# Recognizing a strand and its neighboring loops on a DUF3122 protein

An exposed strand offers backbone hydrogen bonds, while loops rich in alanine and glycine offer few side chains to grip. This site, on a DUF3122 domain-containing protein from Comamonadaceae, combines both with scattered hydrophobic and charged residues, and an 85-residue minibinder must fit them all at once. Every structure here is modeled, and every verdict on binding is a prediction drawn from those models, with nothing measured.

Target: MANRAIRTLWALSLCVAGVMPAWAERLDDSASPRARVQATIEATGAAAGSPYVLATFRGVEYRLATGAYVGRRARISLVVPMLIDGLRSPAGLRLEWRGAGAFASGAAGPGERRVVWVGTVPAPWMVERLDLRMQLDLREWRATSLRALNVETYFEIEVMP

Starting binder: QKKKKIKVTIKPLGKNKDGNKINYFFRQTFTNDDGEEVENLVKIAVDADGDAEERARRRVRDLARLFARVYGADEVEITFVDDDD

Modelled complex:
């Protein structure tokens, strides 16, 4: 009766390491105190009855929960939702922002995302302040309530392999 | 369908630091679809050059009507409050 020799098959444990694309995930911003910021509205059209306004929000603070990503190389993007309650077409909104910290300044319309930060996540919280400017065409807005006119931008994080 | 009425009070805040804009405080109140009374507070800046006060009041009144349309109002009541003691 022949015994099978026990052989080490460590050579067959070759790992095929592929670079998998990281999933973009929405960052929890629920700790952010943005409800305290009052908008300043400027009329931007010269003609009487012009529907164009610029809404400025200064010093909007975002507190982003990044604890799950500390030490990971990642990309953070600002996202403007495609579907915005009360907005009848994307032409009715353009967002501009200016960063005061680590986040880059930029501009985006509905359904767009912009990378604002790339790096190794340094802490379980990232606190960023932005000055926001919203260019509005009021013809393109029909709100069902005052709360619906509040545009909710958010952030996504993508861990890079 | 119920007739929706929005009240807007507009308070002048004076010119900005550079004197090139006139600021207004825009207070809009109405009853929302849930029956709650809601207040929207907005600061509006308009150009102050020339006979700008009259143009600014017209522009702010036009904006008040546009905002009322945004909220689906059938009527808007606009009141300027020049001195709210």
């Amino acid at each position: 009766m022949a015994n099978r020799a026990i052989r080490t098959l460590w050579a067959l444990s070759l790992c095929v390491a592929g670079v998998m694309p990281a999933w973009a995930e929405r960052l929890d911003d629920s700790a952010s105190p943005r409800a305290r910021v009052q908008a300043t509205i400027e009329a931007t059209g010269a003609a009487a009855g012009s529907p164009y306004v610029l809404a400025t929000f200064r010093g909007v603070e975002y507190r982003l929960a990044t604890g799950a990503y500390v030490g990971r190389r990642a990309r953070i993007s600002l996202v403007v939702p495609m579907l915005i309650d009360g907005l009848r077409s994307p032409a009715g909104l353009r967002l501009e922002w200016r960063g005061a910290g680590a986040f880059a300044s930029g501009a985006a319309g509905p359904g767009e995302r912009r990378v604002v930060w790339v790096g190794t996540v340094p802490a379980p919280w990232m606190v960023e302040r932005l000055d926001l400017r919203m260019q509005l065409d009021l013809r393109e807005w029909r709100a069902t309530s005052l709360r619906a006119l509040n545009v909710e931008t958010y952030f996504e994080i993508e861990v890079m392999p | 369908q119920k007739k929706k009425k929005i009240k807007v009070t507009i308070k002048p805040l004076g010119k900005n630091k550079d004197g090139n804009k006139i600021n207004y405080f825009f207070r809009q109140t109405f009853t929302n679809d849930d029956g709650e009374e809601v207040e929207n507070l907005v600061k509006i800046a308009v150009d102050a050059d020339g006979d700008a006060e009259e143009r600014a009041r017209r522009r702010v009144r036009d904006l008040a009507r546009l905002f009322a349309r945004v909220y689906g109002a059938d009527e808007v009541e606009i009141t300027f409050v020049d001195d709210d003691d």

Initially, the binder's third strand pairs with the target's backbone at Ala39 and Ile41. Its helix runs past target Ser50, Pro51, Leu138 and Trp141, and its Phe30 and Tyr71 meet target Leu146. Each variant is made from the baseline, the best design so far. Mutations always refer to the binder.

## 1. Positions 40 and 66

With asparagine 40 to leucine and leucine 66 to glutamine, predicted affinity falls sharply. Asn40 has no persistent contact, but Leu66 rests against target Pro51 and Leu138. A polar amide may suit that greasy patch poorly, though the variant has no reliable placement to confirm it.

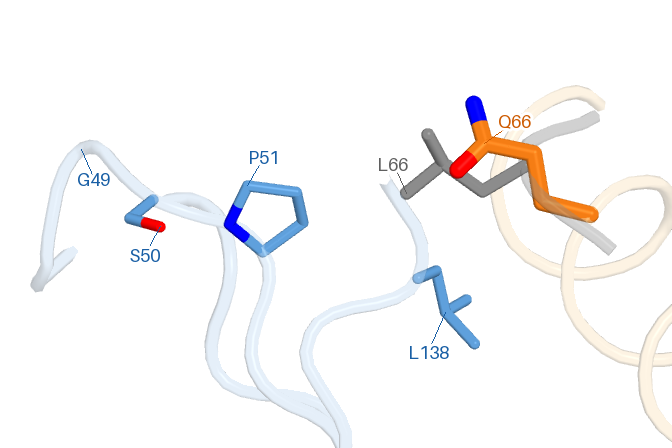
Leucine 66 to glutamine near target Pro51 and Leu138, with the old side chain gray, the new one orange and target residues blue. In every panel, a dashed line is a polar contact in that particular model; the text follows the consensus of the predictions, so the two can differ.

## 2. Positions 36 and 67

Glutamate 36 to valine with phenylalanine 67 to isoleucine makes binding far less likely, by the model, and leaves the docking uncertain. Only Phe67 engages the target in the baseline, at Leu138. Isoleucine may lack the ring's reach, but either mutation could be responsible.

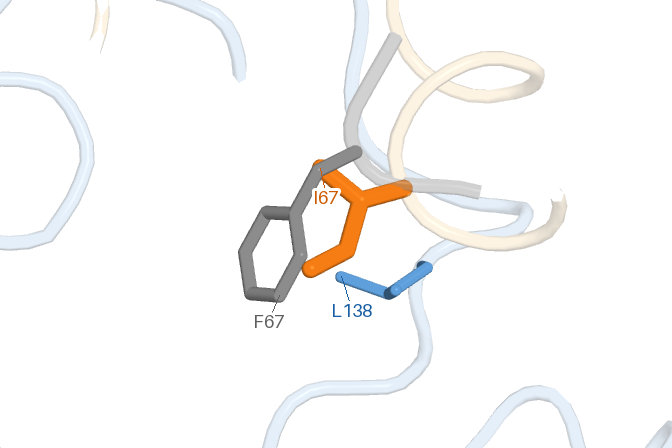
Phenylalanine 67 to isoleucine beside target Leu138.

## 3. Positions 59 and 71

Arginine 59 to glutamine and tyrosine 71 to phenylalanine together bring a steep fall in predicted affinity. Arg59 lies against target Ala43 and Ser50, hydrogen bonding to the latter's backbone, while Tyr71 touches Leu146. Both replacements remove polar groups, but without a dependable complex their effects cannot be separated.

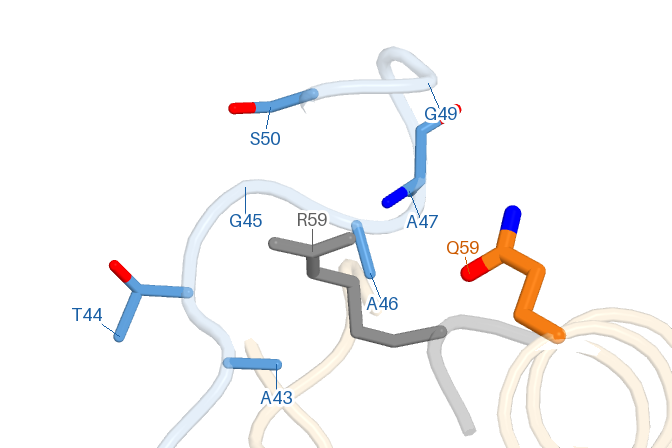
Arginine 59 to glutamine near target Ala43, Gly49 and Ser50.

## 4. Positions 36 and 66

The variant with glutamate 36 to isoleucine and leucine 66 to tyrosine is much less likely to bind, by the model, which cannot place it securely. Leu66's patch at target Pro51 and Leu138 may suit a compact, nonpolar side chain, although both replacements tried there have companion mutations.

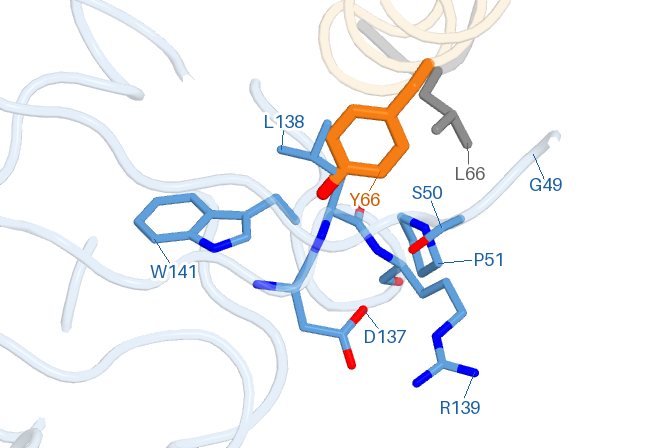
Leucine 66 to tyrosine near target Pro51 and Leu138, with the variant overlaid on the earlier pose.

## 5. Positions 2 and 41

Given lysine 2 to histidine and leucine 41 to asparagine, predicted affinity rises. Leu41 only grazes target Gln38, and neither new residue holds a contact. Elsewhere, binder Lys21 gains a salt bridge to target Glu42, while Arg59 leaves target Ala43 and Tyr71 leaves Leu146. The benefit seems indirect. Both mutations enter the baseline.

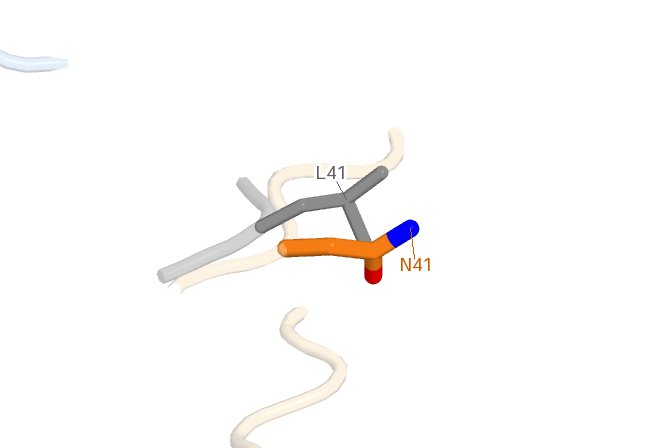
Leucine 41 to asparagine, with no target residue near enough to draw.

## 6. Position 70

Valine 70 to isoleucine lowers predicted affinity drastically. Val70 nestles among target Leu138, Trp141 and Leu149, its backbone hydrogen bonded to that of Ala143. That one added methylene leaves the complex unresolved suggests a very tight fit.

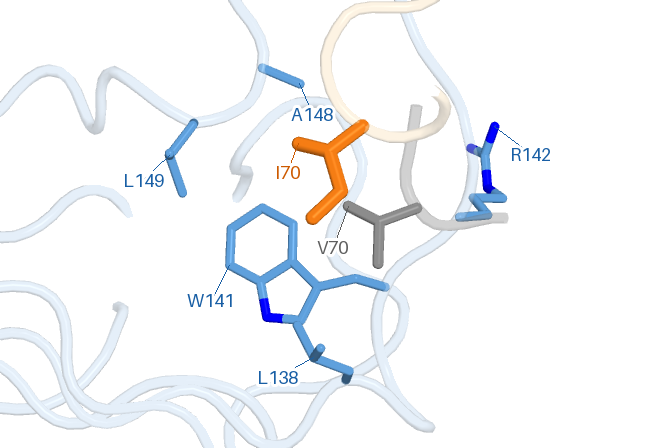
Valine 70 to isoleucine among target Leu138, Trp141 and Leu149.

## 7. Positions 59 and 70

When arginine 59 to tryptophan accompanies valine 70 to isoleucine, predicted affinity again plunges, and no convincing complex forms. Tryptophan is unlikely to reproduce Arg59's hydrogen bonds to the target backbone at Gly45 and Ser50. However, Ile70 alone is enough to cause such a fall.

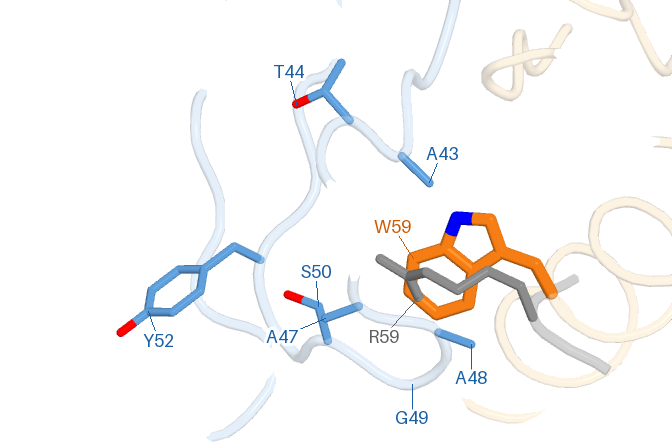
Arginine 59 to tryptophan near target Ala43, Gly49 and Ser50.

## 8. Position 30

Phenylalanine 30 to leucine makes the binder more likely to bind, by the model. Leucine keeps the contact with target Leu146 and gives up Arg147. Binder Val38 now reaches Leu146, Arg69 meets Arg142, and Asn41 hydrogen bonds to Gln38, although Phe67 and Tyr71 shed some contacts. The smaller side chain may let its neighbors settle around Leu146. Leu30 is carried forward.

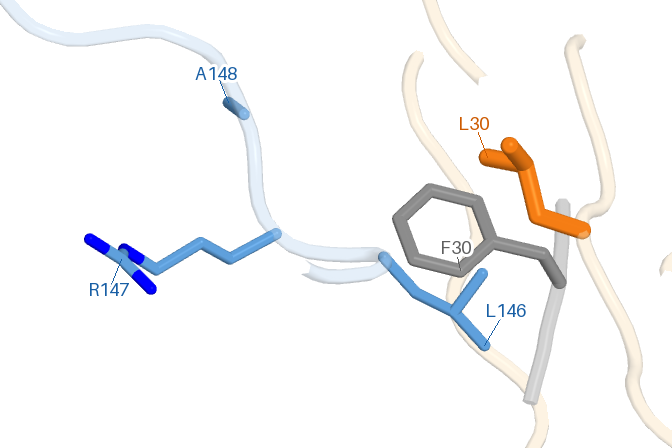
Phenylalanine 30 to leucine beside target Leu146, Arg147 and Ala148.

## 9. Position 69

Predicted affinity falls with arginine 69 to histidine. Arg69 lies against target Arg142 despite their like charges, and histidine loses that contact. Arginines can pack side by side, which may outweigh the repulsion here.

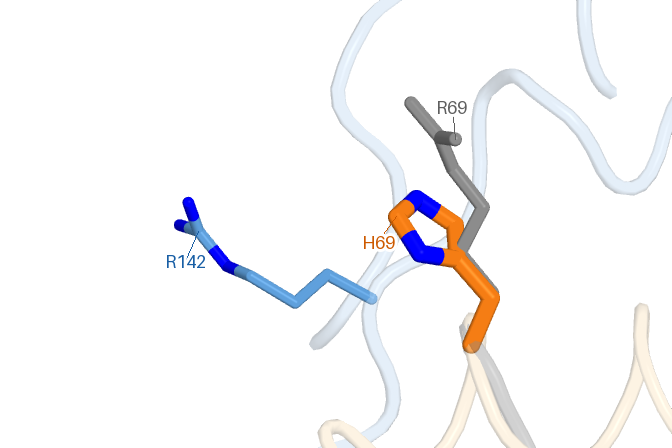
Arginine 69 to histidine opposite target Arg142.

## 10. Position 70

Valine 70 to alanine leaves the binder less likely to bind, by the model. Alanine retains target Trp141 and the backbone bond to Ala143 but no longer reaches Leu138, and binder Arg69 parts from Arg142. Alanine appears to underfill the space that isoleucine overfills.

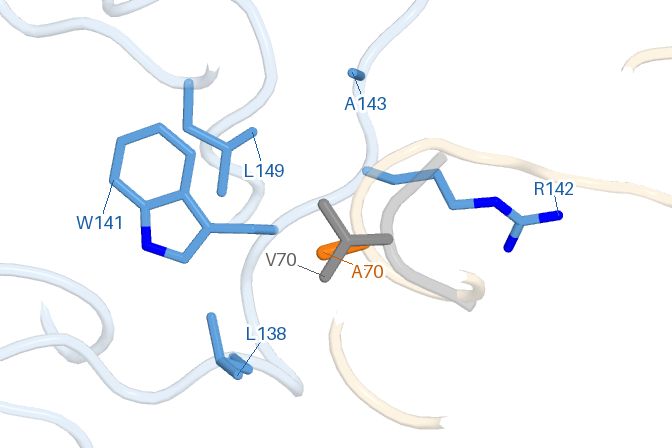
Valine 70 to alanine among target Leu138, Trp141 and Ala143.

## 11. Positions 38 and 49

Valine 38 to leucine with aspartate 49 to serine raises predicted affinity. Leu38 extends valine's contact with target Leu146 to Arg147 and Ala148, while position 49 stays off the interface. Binder Glu36 gains a hydrogen bond to Leu146's backbone. The strand also shifts: binder Asn40 and Asn41 engage target Ile41 as Val42 and Ile44 release it. Leucine's reach is a plausible cause, though it is not isolated. Both mutations join the baseline.

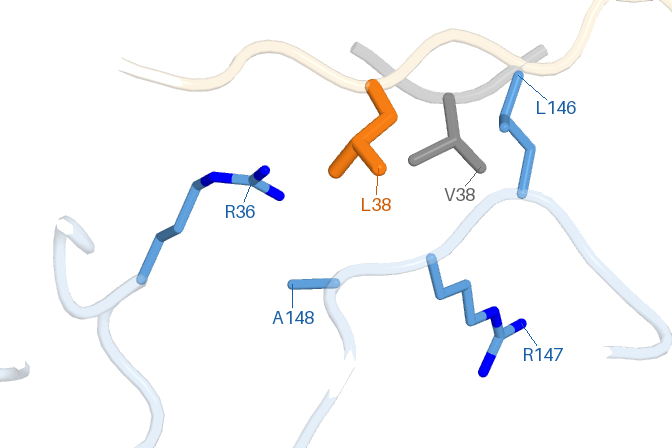
Valine 38 to leucine near target Leu146, Arg147 and Ala148, with the old binder overlaid on the new pose.

## 12. Positions 44 and 58

Isoleucine 44 to methionine plus arginine 58 to glutamate cuts predicted affinity severely, leaving no trustworthy pose. Ile44 merely brushes target Ala43 and Arg58 has no lasting contact, so the contacts do not explain the loss.

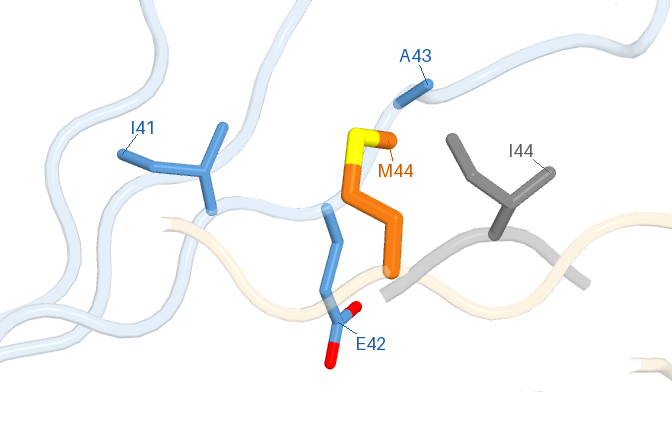
Isoleucine 44 to methionine near target Ile41, Glu42 and Ala43, with the variant overlaid on the earlier pose.

## 13. Positions 37 and 40

After glutamate 37 to valine and asparagine 40 to leucine, the model finds binding far less likely and cannot settle on a complex. Glu37 skims target Leu146, and Asn40 rests on Ile41. Both variants carrying Leu40 fare badly, hinting that a hydrophobic neighbor need not call for a hydrophobic replacement.

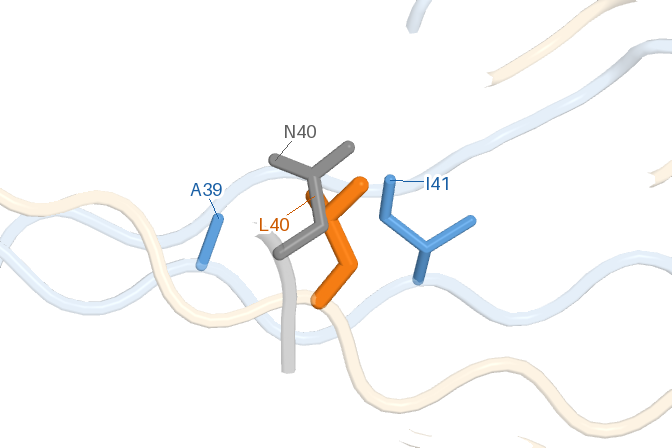
Asparagine 40 to leucine beside target Ala39 and Ile41.

## 14. Position 16

Asparagine 16 to glutamate leaves predicted affinity essentially unchanged. Neither side chain engages the target, so the added charge probably faces solvent. The baseline keeps Asn16.

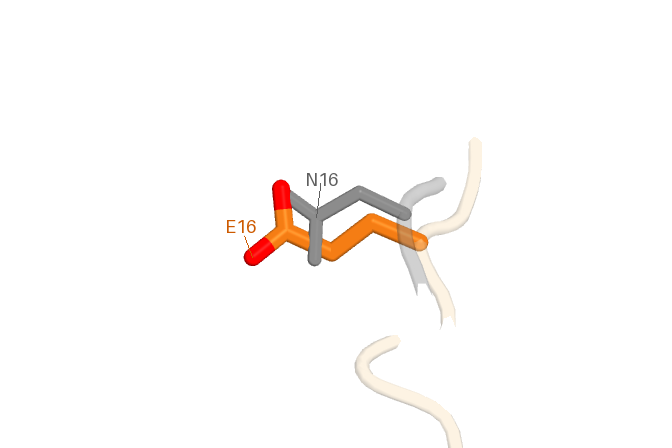
Asparagine 16 to glutamate, with no target residue within drawing range.

## 15. Positions 32 and 36

Asparagine 32 to phenylalanine and glutamate 36 to phenylalanine send predicted affinity far down, with the docking left in doubt. Both original residues touch target Leu146. Phenylalanine cannot supply Glu36's side-chain hydrogen bond, and the rings may crowd the loop.

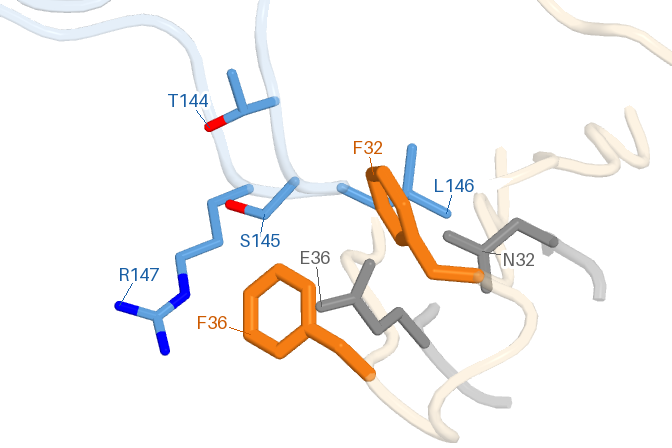
Glutamate 36 and asparagine 32, each to phenylalanine, near target Ser145 and Leu146, with the variant overlaid on the earlier pose.

## 16. Positions 36 and 38

A large fall in predicted affinity follows glutamate 36 to valine with leucine 38 to tyrosine. Both positions lose their hold on the target loop around Leu146, as does binder Asn32, and Asn41's backbone bond to target Ile41 disappears. A salt bridge from binder Lys21 to target Glu42 does not compensate. The lost Glu36 bond, tyrosine's bulk or both may be responsible.

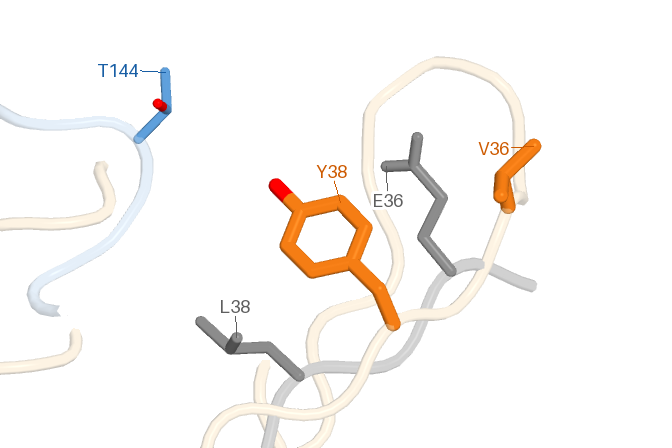
Leucine 38 to tyrosine and glutamate 36 to valine near target Thr144, with the old binder overlaid on the new pose.

## 17. Positions 30 and 38

Combining leucine 30 to methionine with leucine 38 to arginine makes binding much less likely, by the model, and yields no firm placement. Both leucines cover target Leu146. Arginine would put charge on that nonpolar patch, close to target Arg147, but methionine's share is unknown.

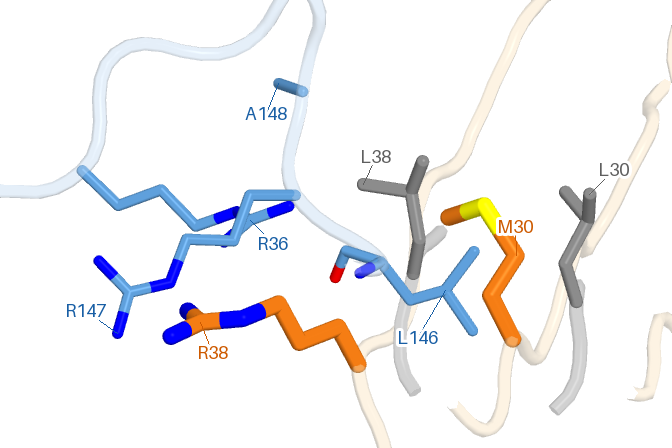
Leucine 38 to arginine and leucine 30 to methionine near target Leu146 and Arg147, with the variant overlaid on the earlier pose.

## What the site asks of a binder

The best design is variant 11, carrying His2, Leu30, Leu38, Asn41 and Ser49. Its predicted affinity is far above that of the start, and its interface is modeled with confidence.

Final binder: QHKKKIKVTIKPLGKNKDGNKINYFFRQTLTNDDGEELENNVKIAVDASGDAEERARRRVRDLARLFARVYGADEVEITFVDDDD

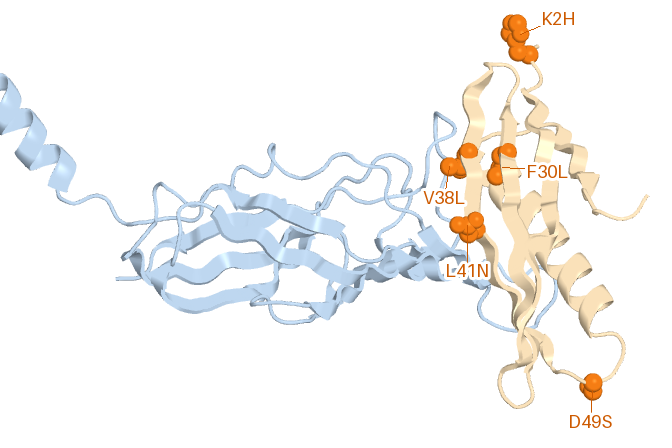
The final complex, with the target pale blue, the binder pale orange and side chains that differ from the start as orange spheres.

The predictions favor surrounding target Leu146 with leucines at binder positions 30 and 38, flanked by Asn32 and hydrogen-bonding Glu36. Along the strand, they favor backbone pairing of binder Asn41 and Lys43 with target Ile41, with Asn40 alongside and Lys43 forming a salt bridge to target Glu42.

On the helix, the clearest preference is for valine at position 70, sized to fit among target Leu138, Trp141 and Leu149. Arginine is favored over histidine at 69. Hydrophobic Leu66 and Phe67 cover target Leu138, while Arg59 and Tyr71 reach the target backbone at Ser50 and Arg147, though these binder residues are tested only in paired mutations.

The predictions argue against resizing Val70 and, less directly, against aromatic bulk or positive charge in place of the leucines around target Leu146, or hydrophobic replacements for binder Glu36 and Asn40.